Side-chain substitutions in a minibinder against a eukaryotic DNA topoisomerase

Target DNA topoisomerase: MDALFEAEFSPLSDSGRLLSKCGKCLRYVRYISTQPSRLYCGTCEEIYYIPQKGTIKLYKELTCPLDNFELLIFSMPGPEGKSFPLCPFCYNSPPFEGIETLFGAAKTGSAVKPGKGAGMPCFLCPHPTCQYSMISQGVCACPECNGTLVLDPVSAPKWRLYCNMCNCLVFLPEGAHRISTTRDHCPECDSTIIEVDFNKKTTPLKDGATLHVGCVLCDELLHSLVVMKHGKSFSRHRGRGRGRGRGRRGGRGRGSRKQEDPKMSFHGF

Starting binder: MYEEVEEFIDNKDFENAEEAERLIYKLLYAVTYLLLRGAESKDEFNEVFKSFRKFHRRIEKKLEKILERLKRKEEEEEQ

A model of the two together, with the target as the first chain:
């Protein structure tokens, strides 16, 4: 992060702390705070690089479906802050073994960028079993910008779509037991078809049915149930550090927001 | 790049379903690495993301066909 953040960790930098389970050996992975901060599995003797200048924590006790490593969440606060999940193994494993001839050695070497690790964070994973990916969870065009609305897979019970480019949020039917993307697409607008498993007691479907599959834009039931909002509290809460301070103190916006998980941010990645 | 990967998949003779799934998702992972992770701006990322989603769908449809063909061959051999 910045020098202040690193200074706060200096008194504990030499201890190294247990953080997560290793998906290979099921022993613990340690967080090493000396520069560059990194993860270490002593049993496997493996180093896993992580994004710098932020915090790294367990992500809701979830595991990577591909390699069984416990997922982590990286957070860097501030107006240009990043927040995204990652698997230590996927983040450090370049994908080219055995297929180098198709992509060429120069291309495979030149794609690495400083501070991003040798692989990818979960939000870029193309595998359908990785539910944290913008690829599998992308639903439809954002109504406010050129971006894509993406299903937040851990937003139950207030299921939501978030825009990958702006602060638009769309809330899906409240109280659904499960909402997931499918591999099908709407023939009219090409949006990803979603599956909604309504709560049995509150289902809007006839005859007590709970399962509905449709397009959020074209299906009349789903379209009537979604609610668009903006991340207004994010914008007001963060303010603009560069000269917008005066309007921030009006009697507006007092106490109306509930505590909610922060929106994931991929900008500047 | 998309066309080159599609041609490679069309010409590949897969032995079994596990090989097909593993190789095809490895190819998709490589393309996301080069194009999405490699994007240098938000606008580039957004443009590539949209085209990649269409590409991803085409590849998954190819995989479905390959898996169906391999399943039929396996069933015929077991009789």
């Amino acid at each position: 992060m910045d020098a202040l953040f690193e200074a706060e960790f200096s008194p504990l930098s030499d201890s190294g702390r247990l953080l997560s389970k290793c998906g290979k050996c099921l022993r613990y992975v340690r967080y090493i705070s000396t520069q560059p901060s990194r993860l270490y599995c002593g049993t496997c003797e493996e180093i896993y690089y992580i994004p710098q200048k932020g915090t790294i924590k367990l992500y809701k006790e979830l595991t990577c479906p591909l390699d069984n490593f416990e997922l982590l969440i990286f957070s860097m606060p501030g107006p240009e802050g990043k927040s995204f999940p990652l698997c230590p193994f996927c983040y450090n494993s370049p994908p080219f073994e055995g297929i180098e001839t198709l992509f060429g050695a120069a291309k495979t070497g030149s794609a690495v960028k400083p501070g991003k690790g040798a692989g990818m964070p979960c939000f870029l994973c193309p595998h359908p079993t990785c539910q944290y990916s913008m690829i599998s969870q992308g639903v439809c065009a954002c109504p406010e910008c050129n971006g894509t609305l993406v299903l937040d897979p851990v937003s139950a019970p207030k299921w939501r779509l978030y825009c990958n480019m702006c602060n638009c949020l769309v809330f899906l039917p409240e109280g659904a037991h499960r909402i997931s993307t499918t591999r099908d697409h709407c023939p009219e607008c090409d949006s990803t078809i979603i599956e909604v498993d309504f709560n049995k007691k509150t289902t809007p479907l006839k005859d007590g049915a709970t399962l509905h599959v449709g397009c959020v834009l074209c299906d009349e039931l789903l379209h009537s149930l979604v609610v668009m909002k903006h991340g207004k509290s994010f914008s007001r809460h963060r303010g603009r550090g560069r000269g917008r301070g005066r309007g921030r103190r009006g009697g507006r916006g007092r106490g109306s927001r509930k505590q909610e998980d922060p929106k994931m941010s991929f900008h500047g990645f | 790049m998309y066309e080159e990967v599609e041609e490679f998949i069309d010409n590949k003779d897969f032995e079994n379903a596990e090989e097909a799934e593993r190789l095809i998702y490895k190819l998709l992972y490589a393309v996301t690495y080069l194009l999405l992770r490699g994007a240098e701006s938000k606008d580039e990322f957004n443009e590539v993301f949209k085209s990649f989603r269409k590409f991803h769908r085409r590849i998954e449809k190819k995989l479905e066909k390959i898996l169906e063909r391999l399943k039929r061959k396996e069933e015929e051999e077991e009789q």

All structures and binding effects described here were computed, not measured.

The first mutant was Y29E+R37K+E40I+H56Q. Binder Y29, R37 and H56 had hydrogen-bonded to the target backbone at C90, G117/G119 and P126, respectively, while E40 had no steady partner. The mutant was predicted to destabilize the complex, so the starting design remained the template. The binder shifted and those bonds disappeared, suggesting that the replacements lacked the reach or geometry to make them.

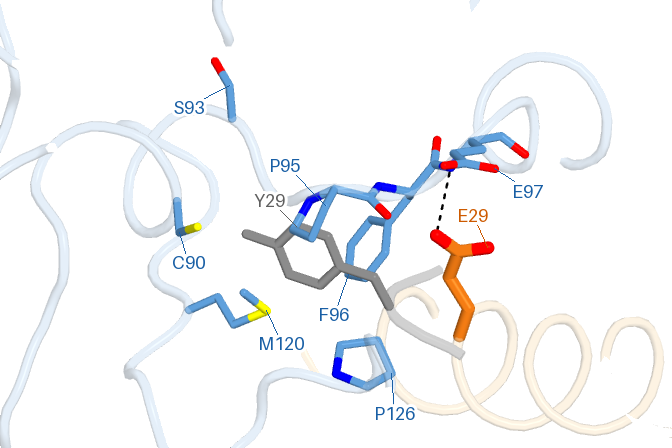
Y29E near target C90, P95, M120 and P126, with the old side chain gray, the new one orange and target residues blue. Here and below, any dashes link polar atoms that lie close in one sampled model; the text follows the consensus of the predictions, so the two can differ.

V5I+L36N altered residues resting on target F103 and L124. The modelled interaction got weaker. Both replacements kept their partners, but binder F45 and F49 each lost a contact. A polar asparagine may suit this hydrophobic patch poorly.

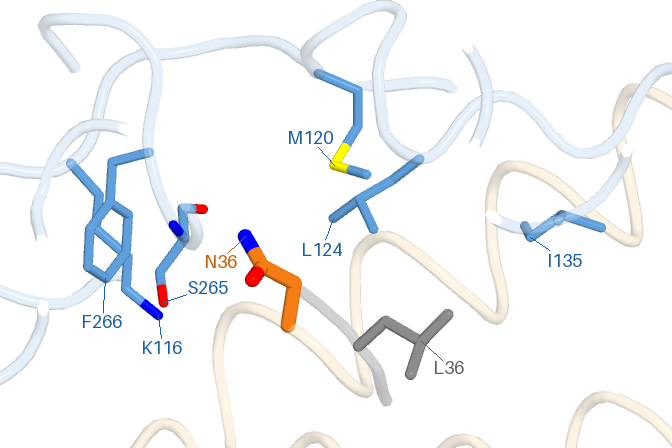
L36N near target M120, L124 and I135.

In T32A+H56W, the threonine had touched target M120, and the histidine had lain against P126 and I135. The pair was predicted to be beneficial and became the template. A32 still met M120, while W56 retained the backbone bond to P126 and also reached S136. The larger ring probably covered this surface better, although A32 may have contributed.

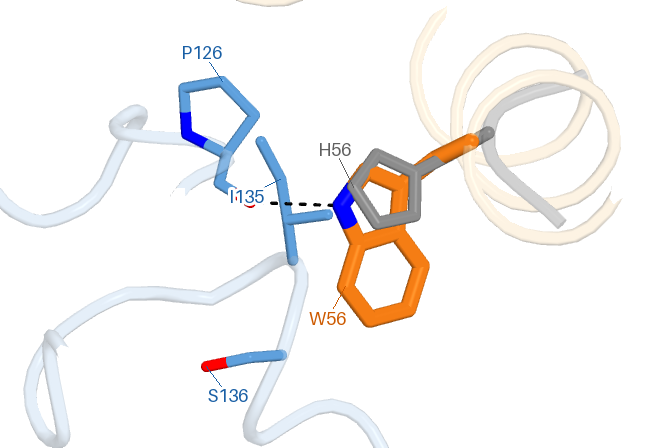
H56W with target P126, I135 and S136.

M1Y+K26L+Y33L+E47D came next. Binder M1 had touched target F103, K26 had bonded to the E97 backbone, and Y33 had nestled among P94, F96 and M120 while bonding to A118. E47 had no regular contact. The combination was predicted to be strongly deleterious. No reliable binding mode emerged, plausibly because leucine side chains cannot supply either hydrogen bond.

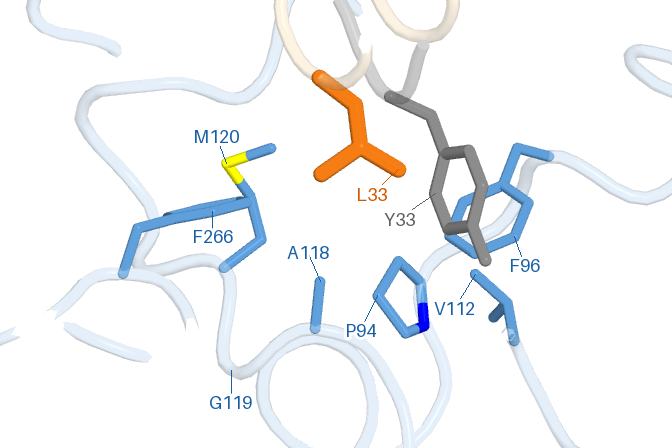
Y33L near target P94, F96, A118 and M120.

Y25G+L34I+R37N+W56H changed residues that met the target at H127/P128, F103/K107, G117/G119 and P126/I135, respectively. It was expected to reduce affinity sharply. I34 kept its partners, but G25 only grazed the target, N37 lost the backbone bonds and H56 no longer reached S136. Shrinking several interface side chains likely added up.

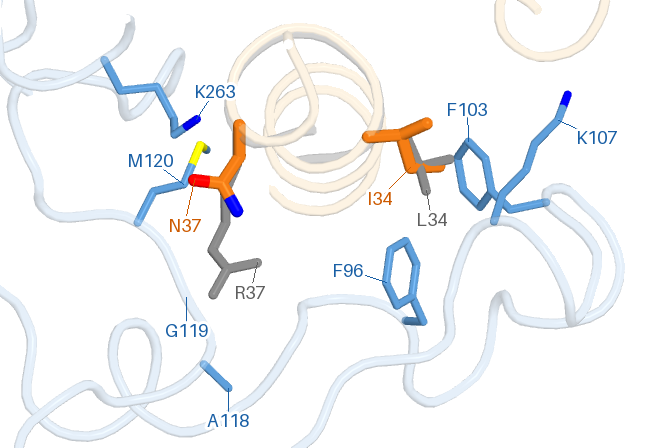
R37N and L34I near target F103, K107, G119 and M120.

Before K26D+A32L+L36D+E60Q, the first three positions had contacted target E97, M120 and L124/I135, and E60 had formed a salt bridge with R183. The modelled interaction became much weaker, with no dependable placement of the binder. Aspartates beside acidic E97 and against hydrophobic side chains were plausible causes.

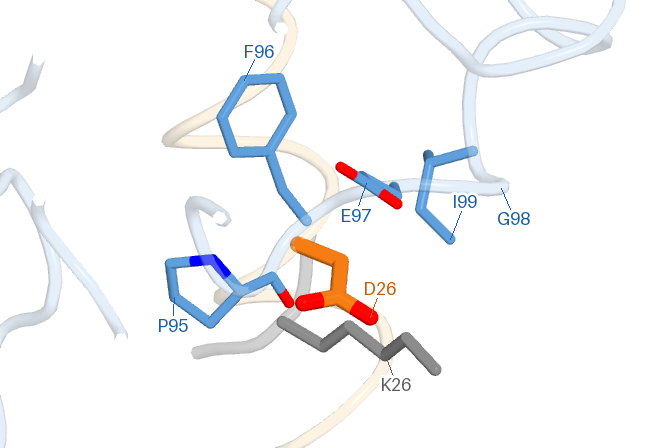
K26D near target P95, E97 and I99.

E4Q+E15K+E60V+E64D replaced four glutamates. Only E60 had a firm partner, target R183, though E4 brushed L102. This mutant was predicted to stabilize the complex, and all four substitutions entered the template. V60 lay against target P128 and R183, while D64 took over the salt bridge. Adding nonpolar contact while preserving the charge pair probably helped, but neither substitution was tested alone.

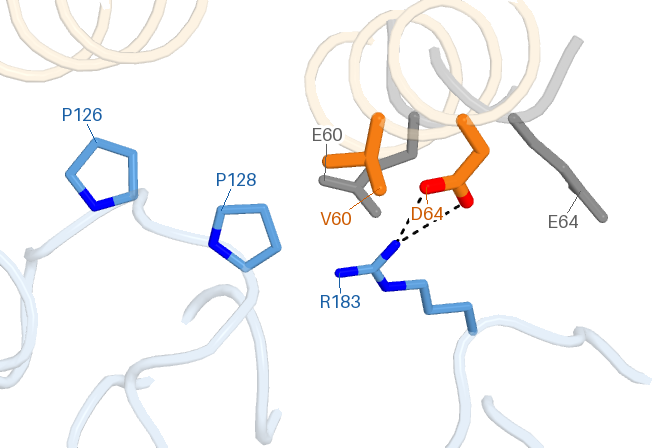
E60V and E64D near target P128 and R183.

In K26M+L28F+A39I+E40R, the lysine had bonded to the target's E97 backbone and the leucine had touched P126, while loop residues A39 and E40 made little or no contact. A large drop in affinity was predicted, and no convincing complex formed in the model. Losing the lysine's bond or crowding P126 could have been responsible.

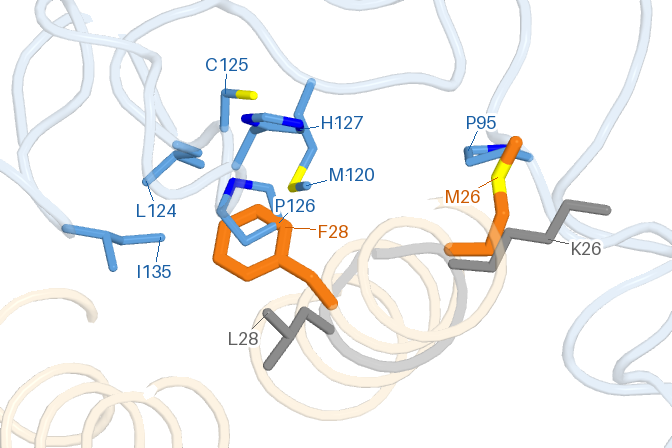
K26M and L28F overlaid on the template's pose, near target P95, P126 and H127.

L34N+L36F+D43K+W56E involved leucines on target F103/K107 and I135, an aspartate skimming M165, and the tryptophan over P126 and I135. It was predicted to destabilize the complex severely. F36 moved to L124 and K43 had no steady partner, while N34 and E56 scarcely reached the target. These last two polar groups were probably poor substitutes for hydrophobic packing.

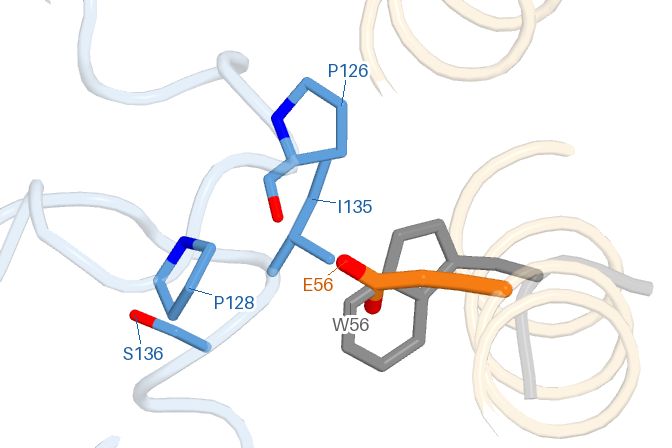
W56E with target P126, P128, I135 and S136.

Y29H+L36M+R37G+F49P changed two backbone-bonding residues, Y29 and R37, and two that leaned on target I135. The modelled interaction weakened greatly. The binder moved, H29 kept some packing without the hydrogen bonds, M36 met L124, and G37 and P49 lost steady contact. Proline may also have distorted the third helix.

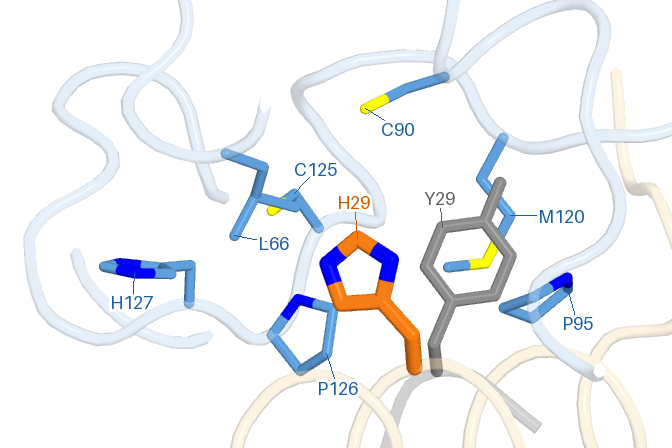
Y29H near target C90, P95, M120 and P126.

Y25G+R53L replaced a tyrosine on target L66, P126 and H127, and an arginine bonded to T192 and the backbone of I135 and G138. The pair was predicted to be highly deleterious. G25 hardly touched H127, and L53 kept only its packing on I135. Either the missing ring or the missing bonds could explain the loss.

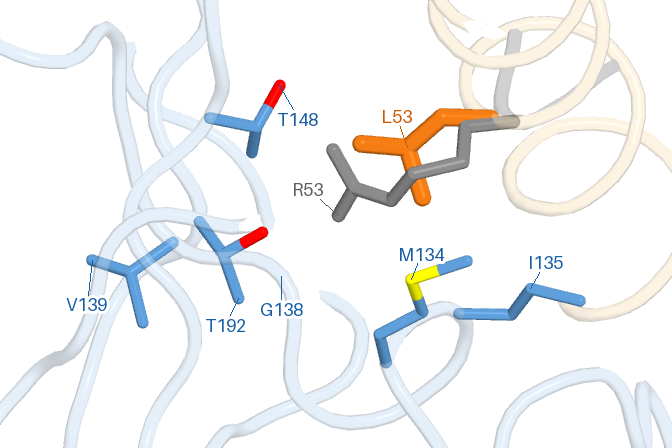
R53L near target I135, G138 and T192.

In Y25L+L27I+Y29Q+E44D, both tyrosines had flanked target P126, L27 had touched I99 and F103, and E44 had no steady partner. Affinity was expected to fall steeply. In a shifted pose, L25 met H127 and P128, I27 traded F103 for L102, and Q29 lacked the tyrosine's backbone bonds. The target's proline-rich surface seemed to favor the two rings.

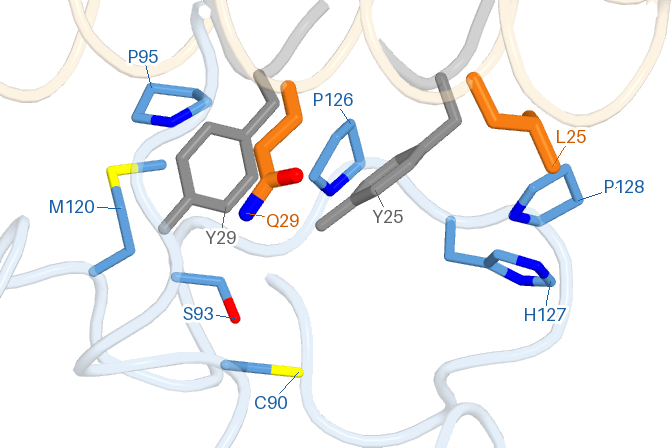
Y29Q and Y25L near target P95, P126, H127 and P128.

L34I+L36F+D43I+W56H revisited positions facing target F103/K107, I135, M165 and P126/I135. The result was predicted to be deleterious. The binder shifted, I34 and F36 lost steady contact, and H56 held only I135. This again suggested a preference for tryptophan at position 56, though the other substitutions clouded the comparison.

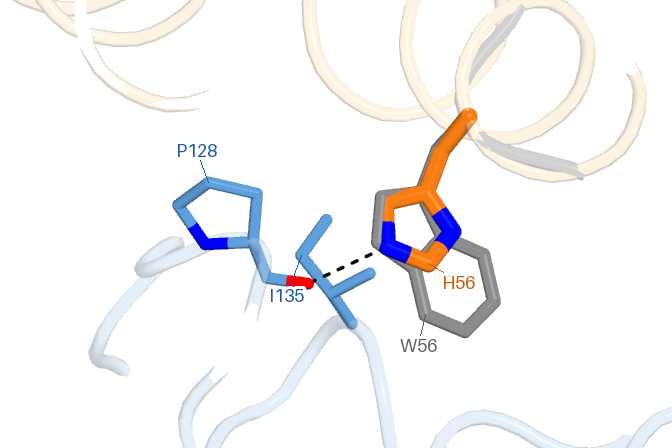
W56H near target P128 and I135, with the template overlaid on the mutant's pose.

Y29W+E47Y paired a change at Y29, which had bonded to the backbone of target C90 and M120, with one at the unengaged E47. The modelled interaction got far weaker. Y47 found no steady partner, while W29 packed on P95, P126 and H127 in a displaced pose without either bond. An aromatic ring alone appeared insufficient, pointing to a role for the tyrosine hydroxyl.

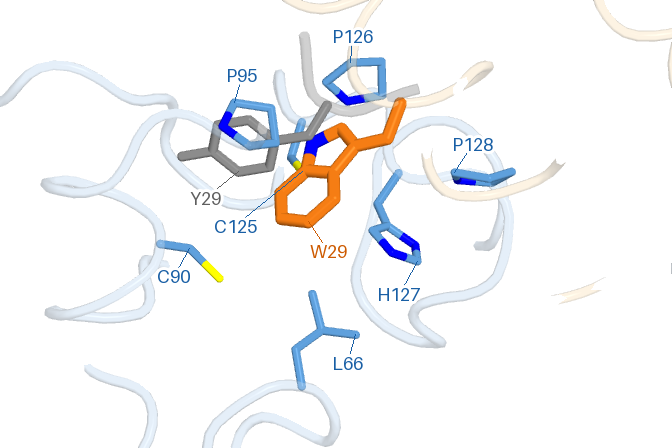
Y29W near target C90, P95, P126 and H127.

The best design carried E4Q+E15K+T32A+H56W+E60V+E64D and was predicted to bind more strongly than the starting binder.

Final sequence: MYEQVEEFIDNKDFKNAEEAERLIYKLLYAVAYLLLRGAESKDEFNEVFKSFRKFWRRIVKKLDKILERLKRKEEEEEQ

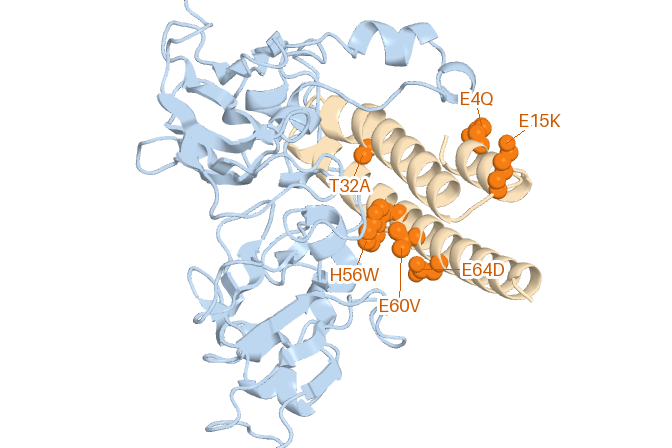
The final complex, with the target pale blue, the binder pale orange and the substituted side chains as orange spheres.

The predictions favored a binder that combined hydrophobic packing with hydrogen bonds to the target backbone. On the second helix, this meant tyrosines at 25, 29 and 33 against the surface around target P94, P95, M120 and P126, leucines at 27 and 34 on F103, and L36 near I135. The long basic side chains of binder K26 and R37 reached the backbone at target E97 and G117 to G119. On the third helix, the favored set was F49 and W56 around target I135, R53 bonding to G138 and T192, and nonpolar V60 with acidic D64 beside R183.

Mutants fared worse when they replaced Y29, shortened the arginines, put polar or acidic groups on hydrophobic patches, or introduced glycine or proline at helical contact positions. Because every mutant combined substitutions, these preferences for individual positions remained inferences.